The nanobody covers a largely helical patch on a putative phosphoglycerate mutase from Bacillaceae, where histidines, aromatic rings and charged side chains sit alongside a few loop residues. All structures here are computed, and each effect comes from comparing predicted interfaces, with nothing measured.

Target: MLKLYVIRHAETEWNVQQRMQGWKDSPLTETGKKHATLLHDRLRTVPFTAVYCSPSDRTKETAQIVLGQRHVPIYFDERLREIHLGDWEGKTIAEIAQVDEQNHHHFYHSPDAYKPIIGETFLDVQRRAVAAIQHIAKNHLEGHILIVTHGMVIRTLLVYWKQQTLAQLWKNSRVYGTSVTIVSFEEGKWNIECESDISHLESELTHL

Starting nanobody: EVQLVESGGGLVQAGGSLRLSCVASGINANLNFAAWYRQPPGNERDWVATIYGEKILYADSVKGRFTVSRDNAKNTLYLQMNSLEPEDTATYYCWDILNDIWGQGTLVTVSS

Co-folded model of the target and the binder:
């Protein structure tokens, strides 16, 4: 039985500023590093045999904290990058709403209609993300695989695993920084064992 | 953590009015970019209206009948629903888009 542990990178400075990141990057916050350390503690007994990581700095740093001193092969896979947001990257959500009202509306309210001039659709992300997890399932018959990726990637995979349409992209559980989605692959079928779990953060949430 | 609680739902006769409330709580509660959705029985959630900054957008099916307003002192988003029709029967949800938080919903039933 193969198990995938799919995590979203920890909180970044642009997350706090409500700036879209896509293929650009910003540093992890101190809160983000703390949350990644709590995830490290939660996962310390999981016998990871491989790690697949988006090549972004924020996912690399998250993976380093989560793995700590473990000696596990790390594969960087471009198919795990966040949605390419083109000209939105580095802008706040409020700034985008002023200059690109129609696509801003579609991004949240009609994701199947979101069609950027530069960047990716949600279908583009889903196709490459599914290709990445199928590649992993083909190359790993069993074991525990850590996947470090981004919010929209995880949302498109949840749509795929749940046999939903992309119109339902935003209706699944919120994908927090360091959240854990655990899926198993057995007899050609994916099963969601846990979705967007943040139990390692419970004490932190009571102080928010 | 931001939490949203909708209220004000209930049974109303066609042609009547209701006012829904969405109260946000938490350190970073923010209803400056938020939306109302509704889920008719047995159907998917449908977009109703969005507020961002001072701008408010409405779905065509509710324009002229529904009005969104915000009370920043109470961290509350309102949906005033007038001229209600049986087709407006649904569970109504608010969505804090910036924090990506949904409320649990409030049921509106419009009888003919």
């Amino acid at each position: 039985m193969l198990k995938l542990y799919v995590i979203r990178h920890a909180e970044t400075e642009w997350n706090v500023q409500q700036r879209m990141q896509g293929w650009k990057d910003s540093p992890l916050t101190e809160t983000g590093k703390k949350h990644a350390t709590l995830l490290h503690d939660r996962l310390r007994t999981v016998p990871f045999t491989a790690v697949y990581c988006s090549p972004s700095d924020r996912t690399k740093e998250t993976a380093q904290i989560v793995l700590g001193q473990r000696h596990v092969p790390i594969y960087f896979d471009e198919r795990l990058r966040e949605i390419h947001l083109g000209d939105w990257e580095g802008k706040t959500i409020a700034e985008i709403a002023q200059v690109d009202e129609q696509n801003h509306h579609h991004f949240y309210h009609s994701p199947d209609a979101y069609k950027p001039i530069i960047g990716e659709t949600f279908l583009d992300v889903q196709r490459r993300a599914v290709a990445a997890i199928q590649h992993i399932a083909k190359n790993h018959l069993e074991g525990h695989i850590l996947i470090v990726t981004h919010g929209m990637v995880i949302r498109t995979l949840l749509v795929y695993w749940k046999q939903q349409t992309l119109a339902q992209l935003w209706k699944n559980s919120r994908v927090y920084g360091t959240s854990v989605t655990i899926v198993s692959f057995e007899e050609g079928k994916w099963n969601i064992e846990c979705e967007s779990d943040i139990s390692h953060l419970e004490s932190e949430l009571t102080h928010l | 953590e931001v939490q949203l609680v909708e209220s004000g739902g209930g049974l109303v006769q066609a042609g009547g009015s209701l006012r829904l409330s969405c109260v946000a709580s938490g350190i970073n509660a923010n209803l400056n970019f938020a939306a109302w959705y509704r889920q008719p029985p047995g159907n998917e959630r449908d977009w109703v209206a969005t507020i961002y900054g001072e701008k408010i957008l409405y779905a065509d099916s509710v324009k002229g009948r529904f009005t969104v307003s915000r009370d920043n002192a109470k961290n509350t988003l309102y949906l005033q629903m007038n001229s209600l029709e049986p087709e407006d029967t649904a569970t109504y949800y608010c969505w804090d888009i910036l924090n990506d938080i949904w409320g649990q919903g409030t049921l509106v039933t419009v009888s003919s």

Numbering is sequential along each chain, not an antibody scheme. Every mutation is in the nanobody, and each mutant is built on and compared with the best design so far, the incumbent.

## Mutant 1: F33->P

Against the target, F33->P makes for a far worse predicted binder. In CDR1, F33 rests against target I93, H104 and Y108. Proline probably fills too little of that space here, though the mutant has no reliable pose to inspect.

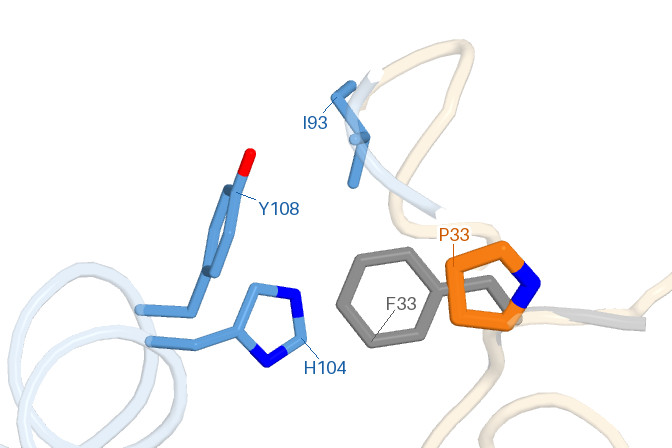
F33->P overlaid on the incumbent's pose near target I93, H104 and Y108, with the old side chain gray, the new one orange and target residues blue. Only one of the repeated predictions is pictured each time, with dashes for its possible hydrogen bonds; the text follows the consensus of the predictions, so the two can differ.

## Mutant 2: F33->R/D100->Y

The modelled grip of F33->R/D100->Y loosens sharply, leaving no trustworthy pose. In CDR3, D100 forms a salt bridge with target R155 and lies against target W170 and R174. Tyrosine drops that charge while arginine puts one into the F33 site, and either could be responsible.

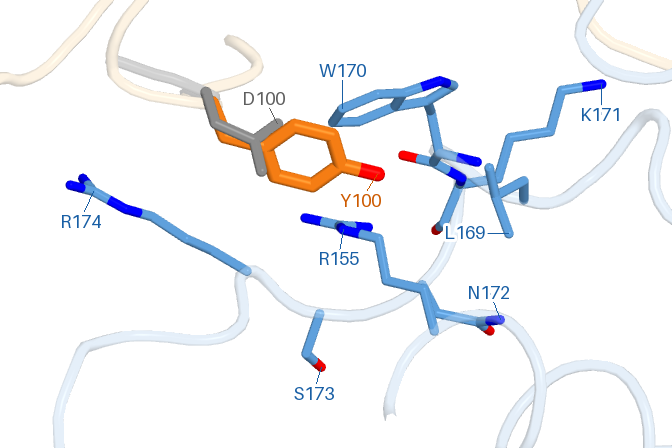
D100->Y overlaid on the incumbent's pose near target R155, W170 and R174.

## Mutant 3: I97->V

For I97->V, the interface is predicted to bind far worse, and the placement becomes uncertain. CDR3's I97 leans on target Y108. Valine is just one methyl group smaller, suggesting that this contact needs isoleucine's full reach.

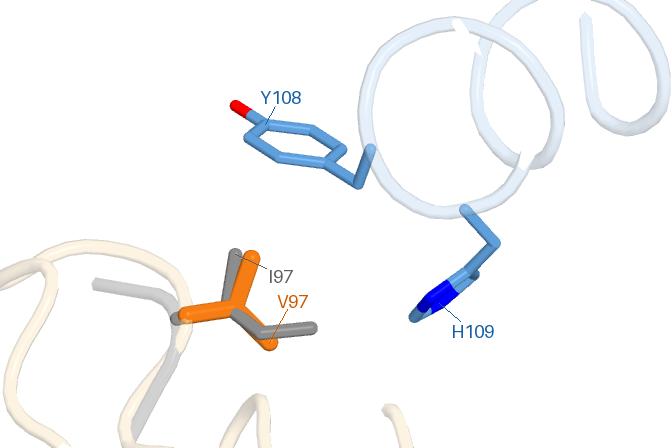
I97->V overlaid on the incumbent's pose beside target Y108 and H109.

## Mutant 4: L57->M/L98->P

The L57->M/L98->P complex is expected to bind far more tightly than the incumbent, and both mutations carry forward. In CDR2, L57 only grazes target E101 and H105, whereas the longer, flexible methionine settles against H105. In CDR3, P98 keeps leucine's contacts with target Q18 and I93 and may stiffen the loop. The gain can't be apportioned, and it comes despite framework R45 and W102 losing contacts with target K171 and W170, respectively.

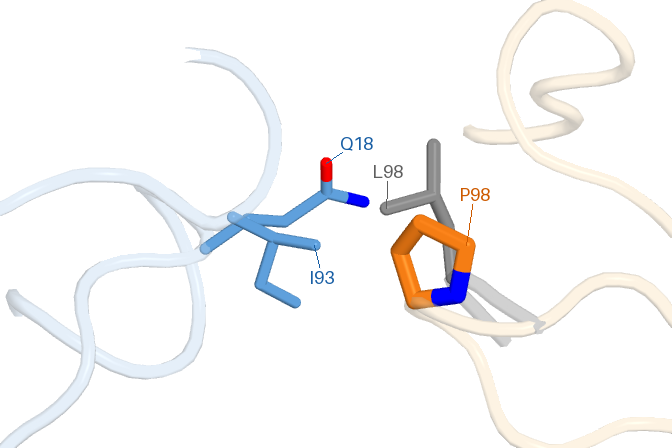
L98->P beside target Q18 and I93.

## Mutant 5: F33->P

On this background, F33->P makes for a better predicted binder and is kept. Proline retains target I93 and H104 but gives up Y108, while nanobody Y52 gains a backbone hydrogen bond with target Q98. This is the same mutation as in mutant 1, so its effect depends on context: M57, P98 or both may seat the loops so that a compact ring suffices.

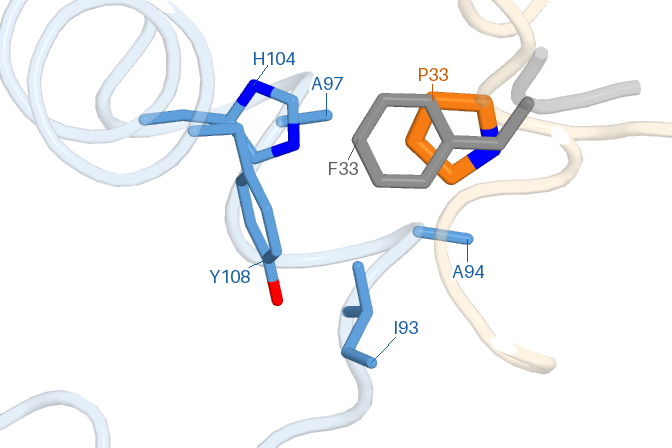
F33->P among target I93, A94, H104 and Y108.

## Mutant 6: N99->T/D100->W

The predicted grip of N99->T/D100->W loosens greatly, with no dependable pose. CDR3's N99 hydrogen-bonds to target R174 through its backbone, which threonine could also do. Tryptophan, however, cannot reproduce D100's salt bridge to target R155, making it the likelier culprit.

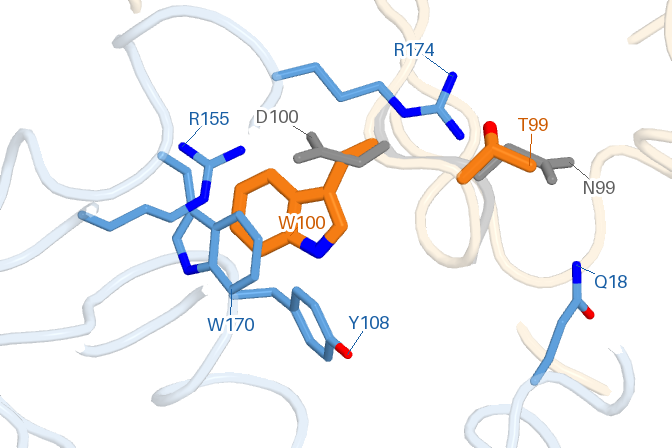
N99->T/D100->W overlaid on the incumbent's pose near target R155, W170 and R174.

## Mutant 7: N99->T

With N99->T alone, the modelled interface binds better, and this becomes the incumbent. The backbone bond to target R174 persists, and nanobody N28 gains a backbone hydrogen bond with target Q18. Branched threonine may favor a helpful loop shape. The result also points to W100 as the problem in mutant 6.

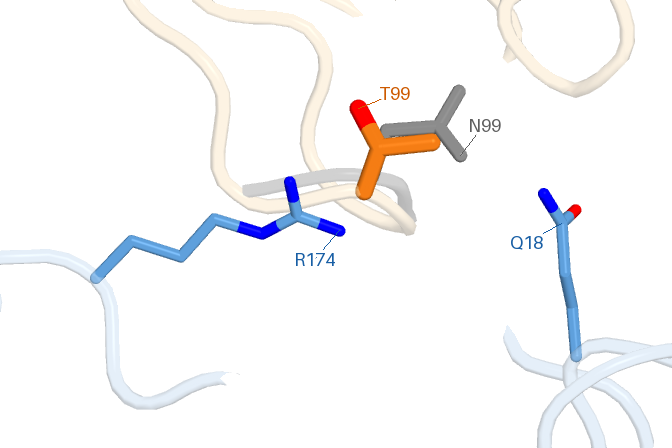
N99->T beside target Q18 and R174.

## Mutant 8: P33->E/D100->S

The P33->E/D100->S complex is predicted to bind less tightly than the incumbent. E33 still touches target I93 and A94, adding a hydrogen bond to A94's backbone, but leaves target H104. Short, neutral S100 loses the salt bridge to target R155. Despite some new contacts elsewhere, nanobody N28 and Y52 lose their backbone bonds and K55 its salt bridge with target E101.

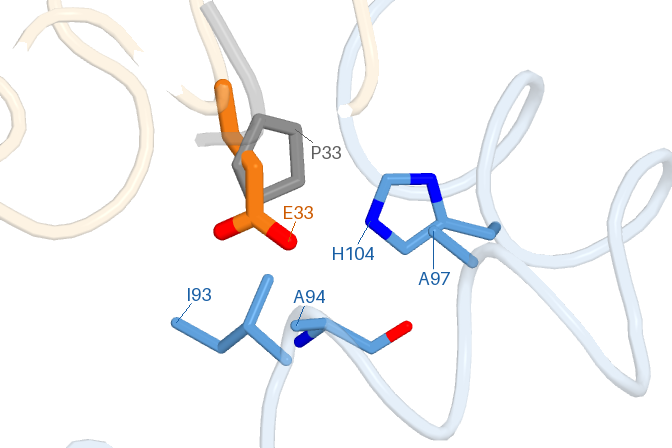
P33->E near target I93, A94 and H104.

## Mutant 9: T50->L

T50->L makes for a far worse binder in the prediction, with no convincing placement. CDR2's T50 hydrogen-bonds to target H109, which framework Y37 and W47 also contact. Leucine lacks the hydroxyl and probably crowds this busy spot.

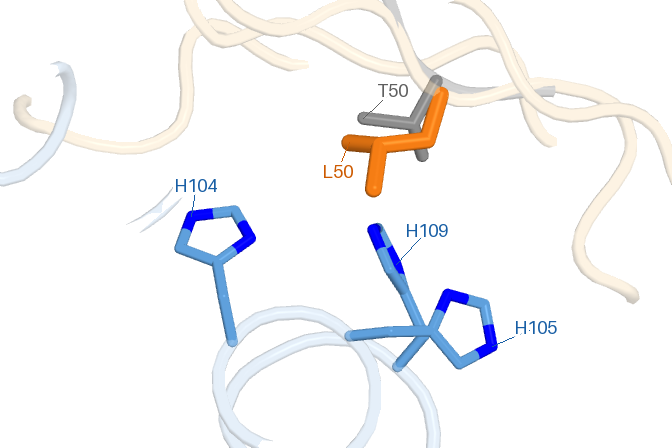
T50->L overlaid on the incumbent's pose near target H104, H105 and H109.

## Mutant 10: W95->N/I101->Q

The computed grip of W95->N/I101->Q loosens drastically, and the pose is unresolved. In CDR3, W95 spans target Y108, H109 and W170, while I101 lies against target R174. Both replacements trade hydrophobic surface for a polar amide, so either may contribute.

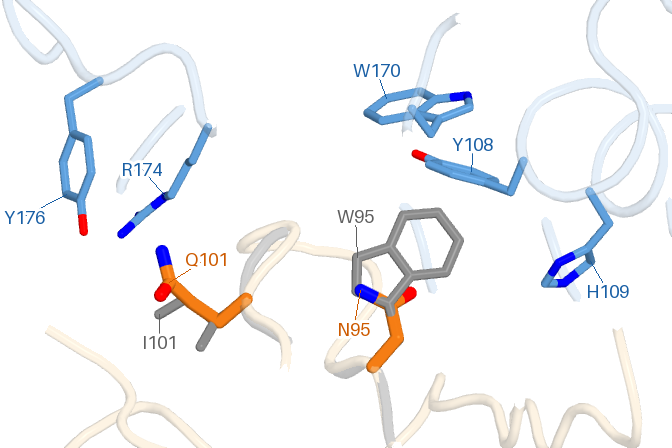
W95->N/I101->Q overlaid on the incumbent's pose near target Y108, H109, W170 and R174.

## Mutant 11: N32->L

For N32->L, the interface is expected to bind far worse. This CDR1 position only brushes target A94 with either side chain. Nanobody Y52 shifts from target E101 toward H104 and H105, but the contacts don't explain so large a drop.

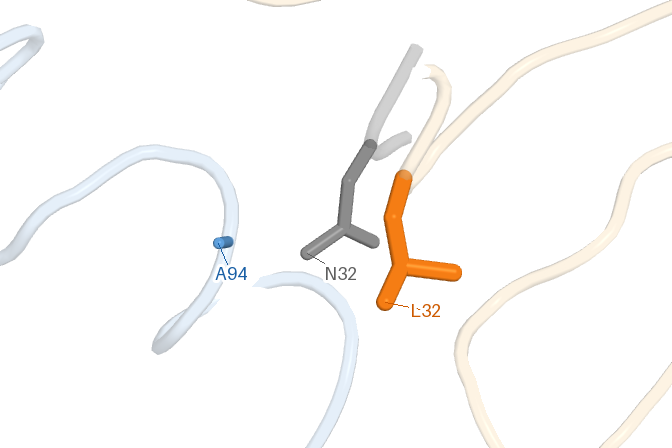
N32->L beside target A94.

## Mutant 12: W95->F

The W95->F complex is modelled as binding far less tightly than the incumbent, with no credible pose. Aromatic character alone seems insufficient: bridging target Y108, H109 and W170 probably takes tryptophan's larger double ring.

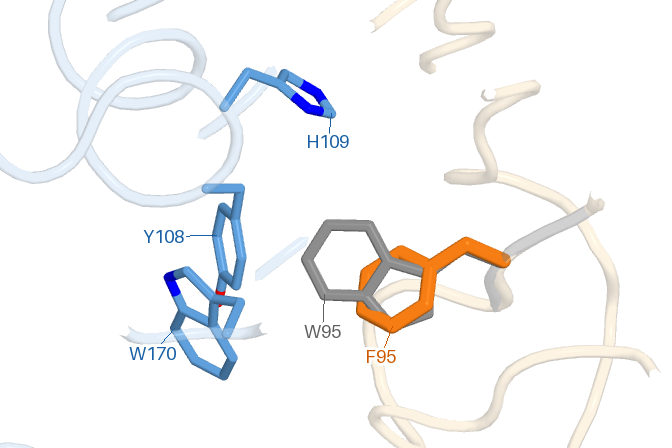
W95->F overlaid on the incumbent's pose among target Y108, H109 and W170.

## Mutant 13: P33->L/D100->S

P33->L/D100->S makes for a worse predicted binder. Leucine keeps only target I93 of proline's partners, and serine again scarcely reaches target R155, W170 and R174. Nanobody N28 and Y52 lose their backbone bonds and P98 leaves target I93, though some contacts appear elsewhere. S100 is shared with mutant 8, but both mutants also remove P33, so the cause stays open.

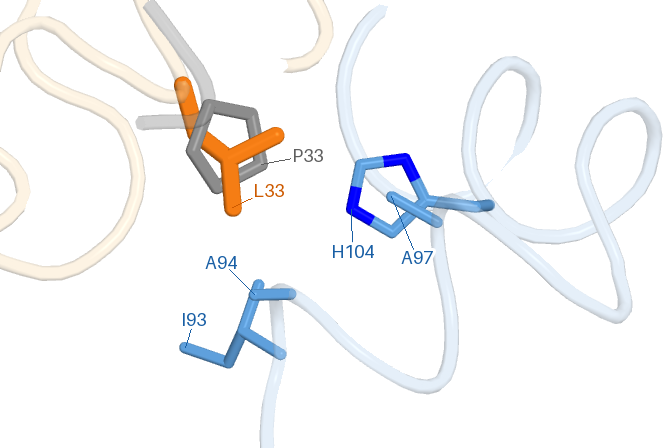
P33->L near target I93, A94 and H104.

## Mutant 14: T50->Y/I97->P

The predicted grip of T50->Y/I97->P loosens severely, and no pose can be trusted. Tyrosine is probably too bulky to reproduce T50's bond to target H109, while proline may both bend CDR3 and fall short of target Y108.

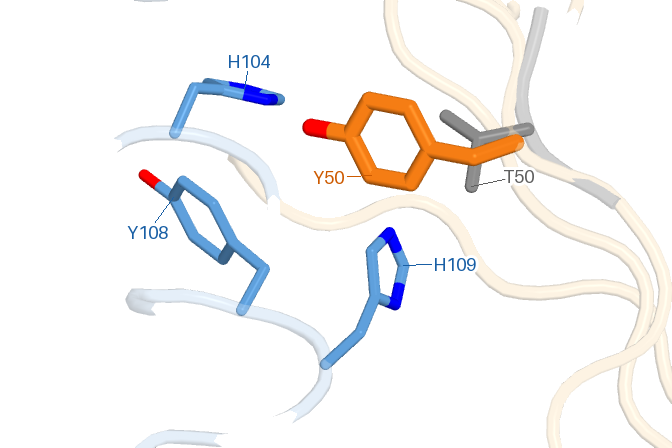
T50->Y overlaid on the incumbent's pose near target H104, Y108 and H109.

## Mutant 15: T50->S/I101->V

For T50->S/I101->V, the computed interface binds far worse. V101 still meets target R174, but S50 loses the hydrogen bond to target H109 despite having a hydroxyl. Nanobody Y52 bonds to that histidine instead, while P33 leaves target H104 and N28 loses its bond with target Q18. Threonine's methyl may orient its hydroxyl, although valine could share the blame.

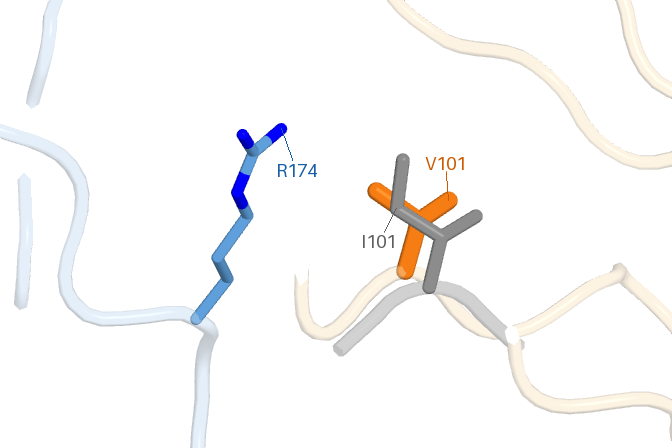
I101->V beside target R174.

## Mutant 16: T99->K

The T99->K complex is predicted to bind far less tightly than the incumbent. The backbone bond to target R174 survives, but those from nanobody N28 and Y52 to target Q18 and Q98 disappear. That bond to R174 exists with asparagine, threonine and lysine alike, so the side chain probably acts through loop shape or, for lysine, repulsion from the arginine.

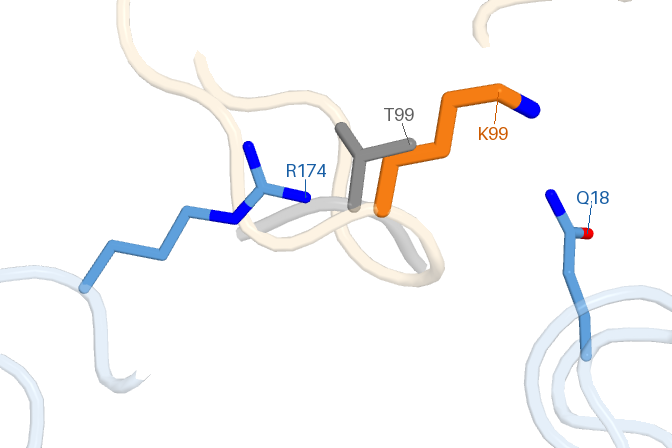
T99->K beside target Q18 and R174.

## The resulting design

The best design is mutant 7, carrying F33->P/L57->M/L98->P/N99->T. It is predicted to bind far better than the start, with a confidently modelled interface.

Final nanobody: EVQLVESGGGLVQAGGSLRLSCVASGINANLNPAAWYRQPPGNERDWVATIYGEKIMYADSVKGRFTVSRDNAKNTLYLQMNSLEPEDTATYYCWDIPTDIWGQGTLVTVSS

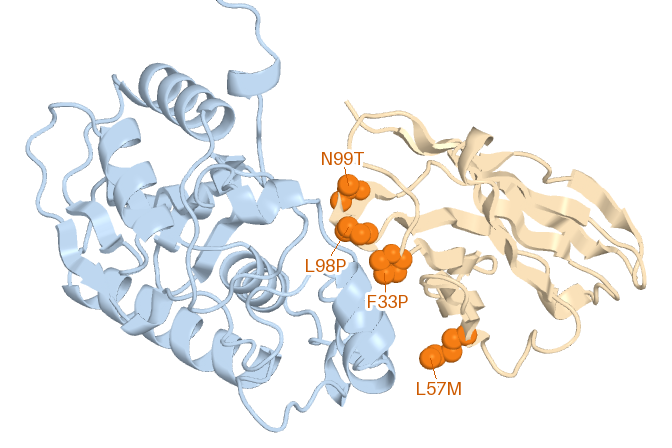
The final complex, with the target pale blue, the nanobody pale orange and side chains that differ from the start as orange spheres.

## What this target wants

The predictions favor a close fit around target Y108, H109 and W170. On the nanobody, that means a large aromatic at W95, a full-length branched hydrophobe at I97 and a small hydrogen-bonding side chain at T50. Framework Y37 and W47 complete this cluster, though neither was varied.

Beside it, they favor an acid at nanobody position 100 facing target R155, with threonine at 99 and isoleucine at 101 along target R174. The evidence for 100 and 101 comes only from double mutants. Nanobody E44 and K55, also never varied, supply salt bridges to target K171 and E101.

Toward the target's I93 helix and H105, the favored combination is M57 with P98, plus proline at 33 once that pair is present.

The predictions argue against trimming nanobody W95 or I97, putting bulk at 50 or 100, placing lysine at 99, or swapping N32 for leucine. Even conservative mutations can be costly here, and one that fails on one background can help on another.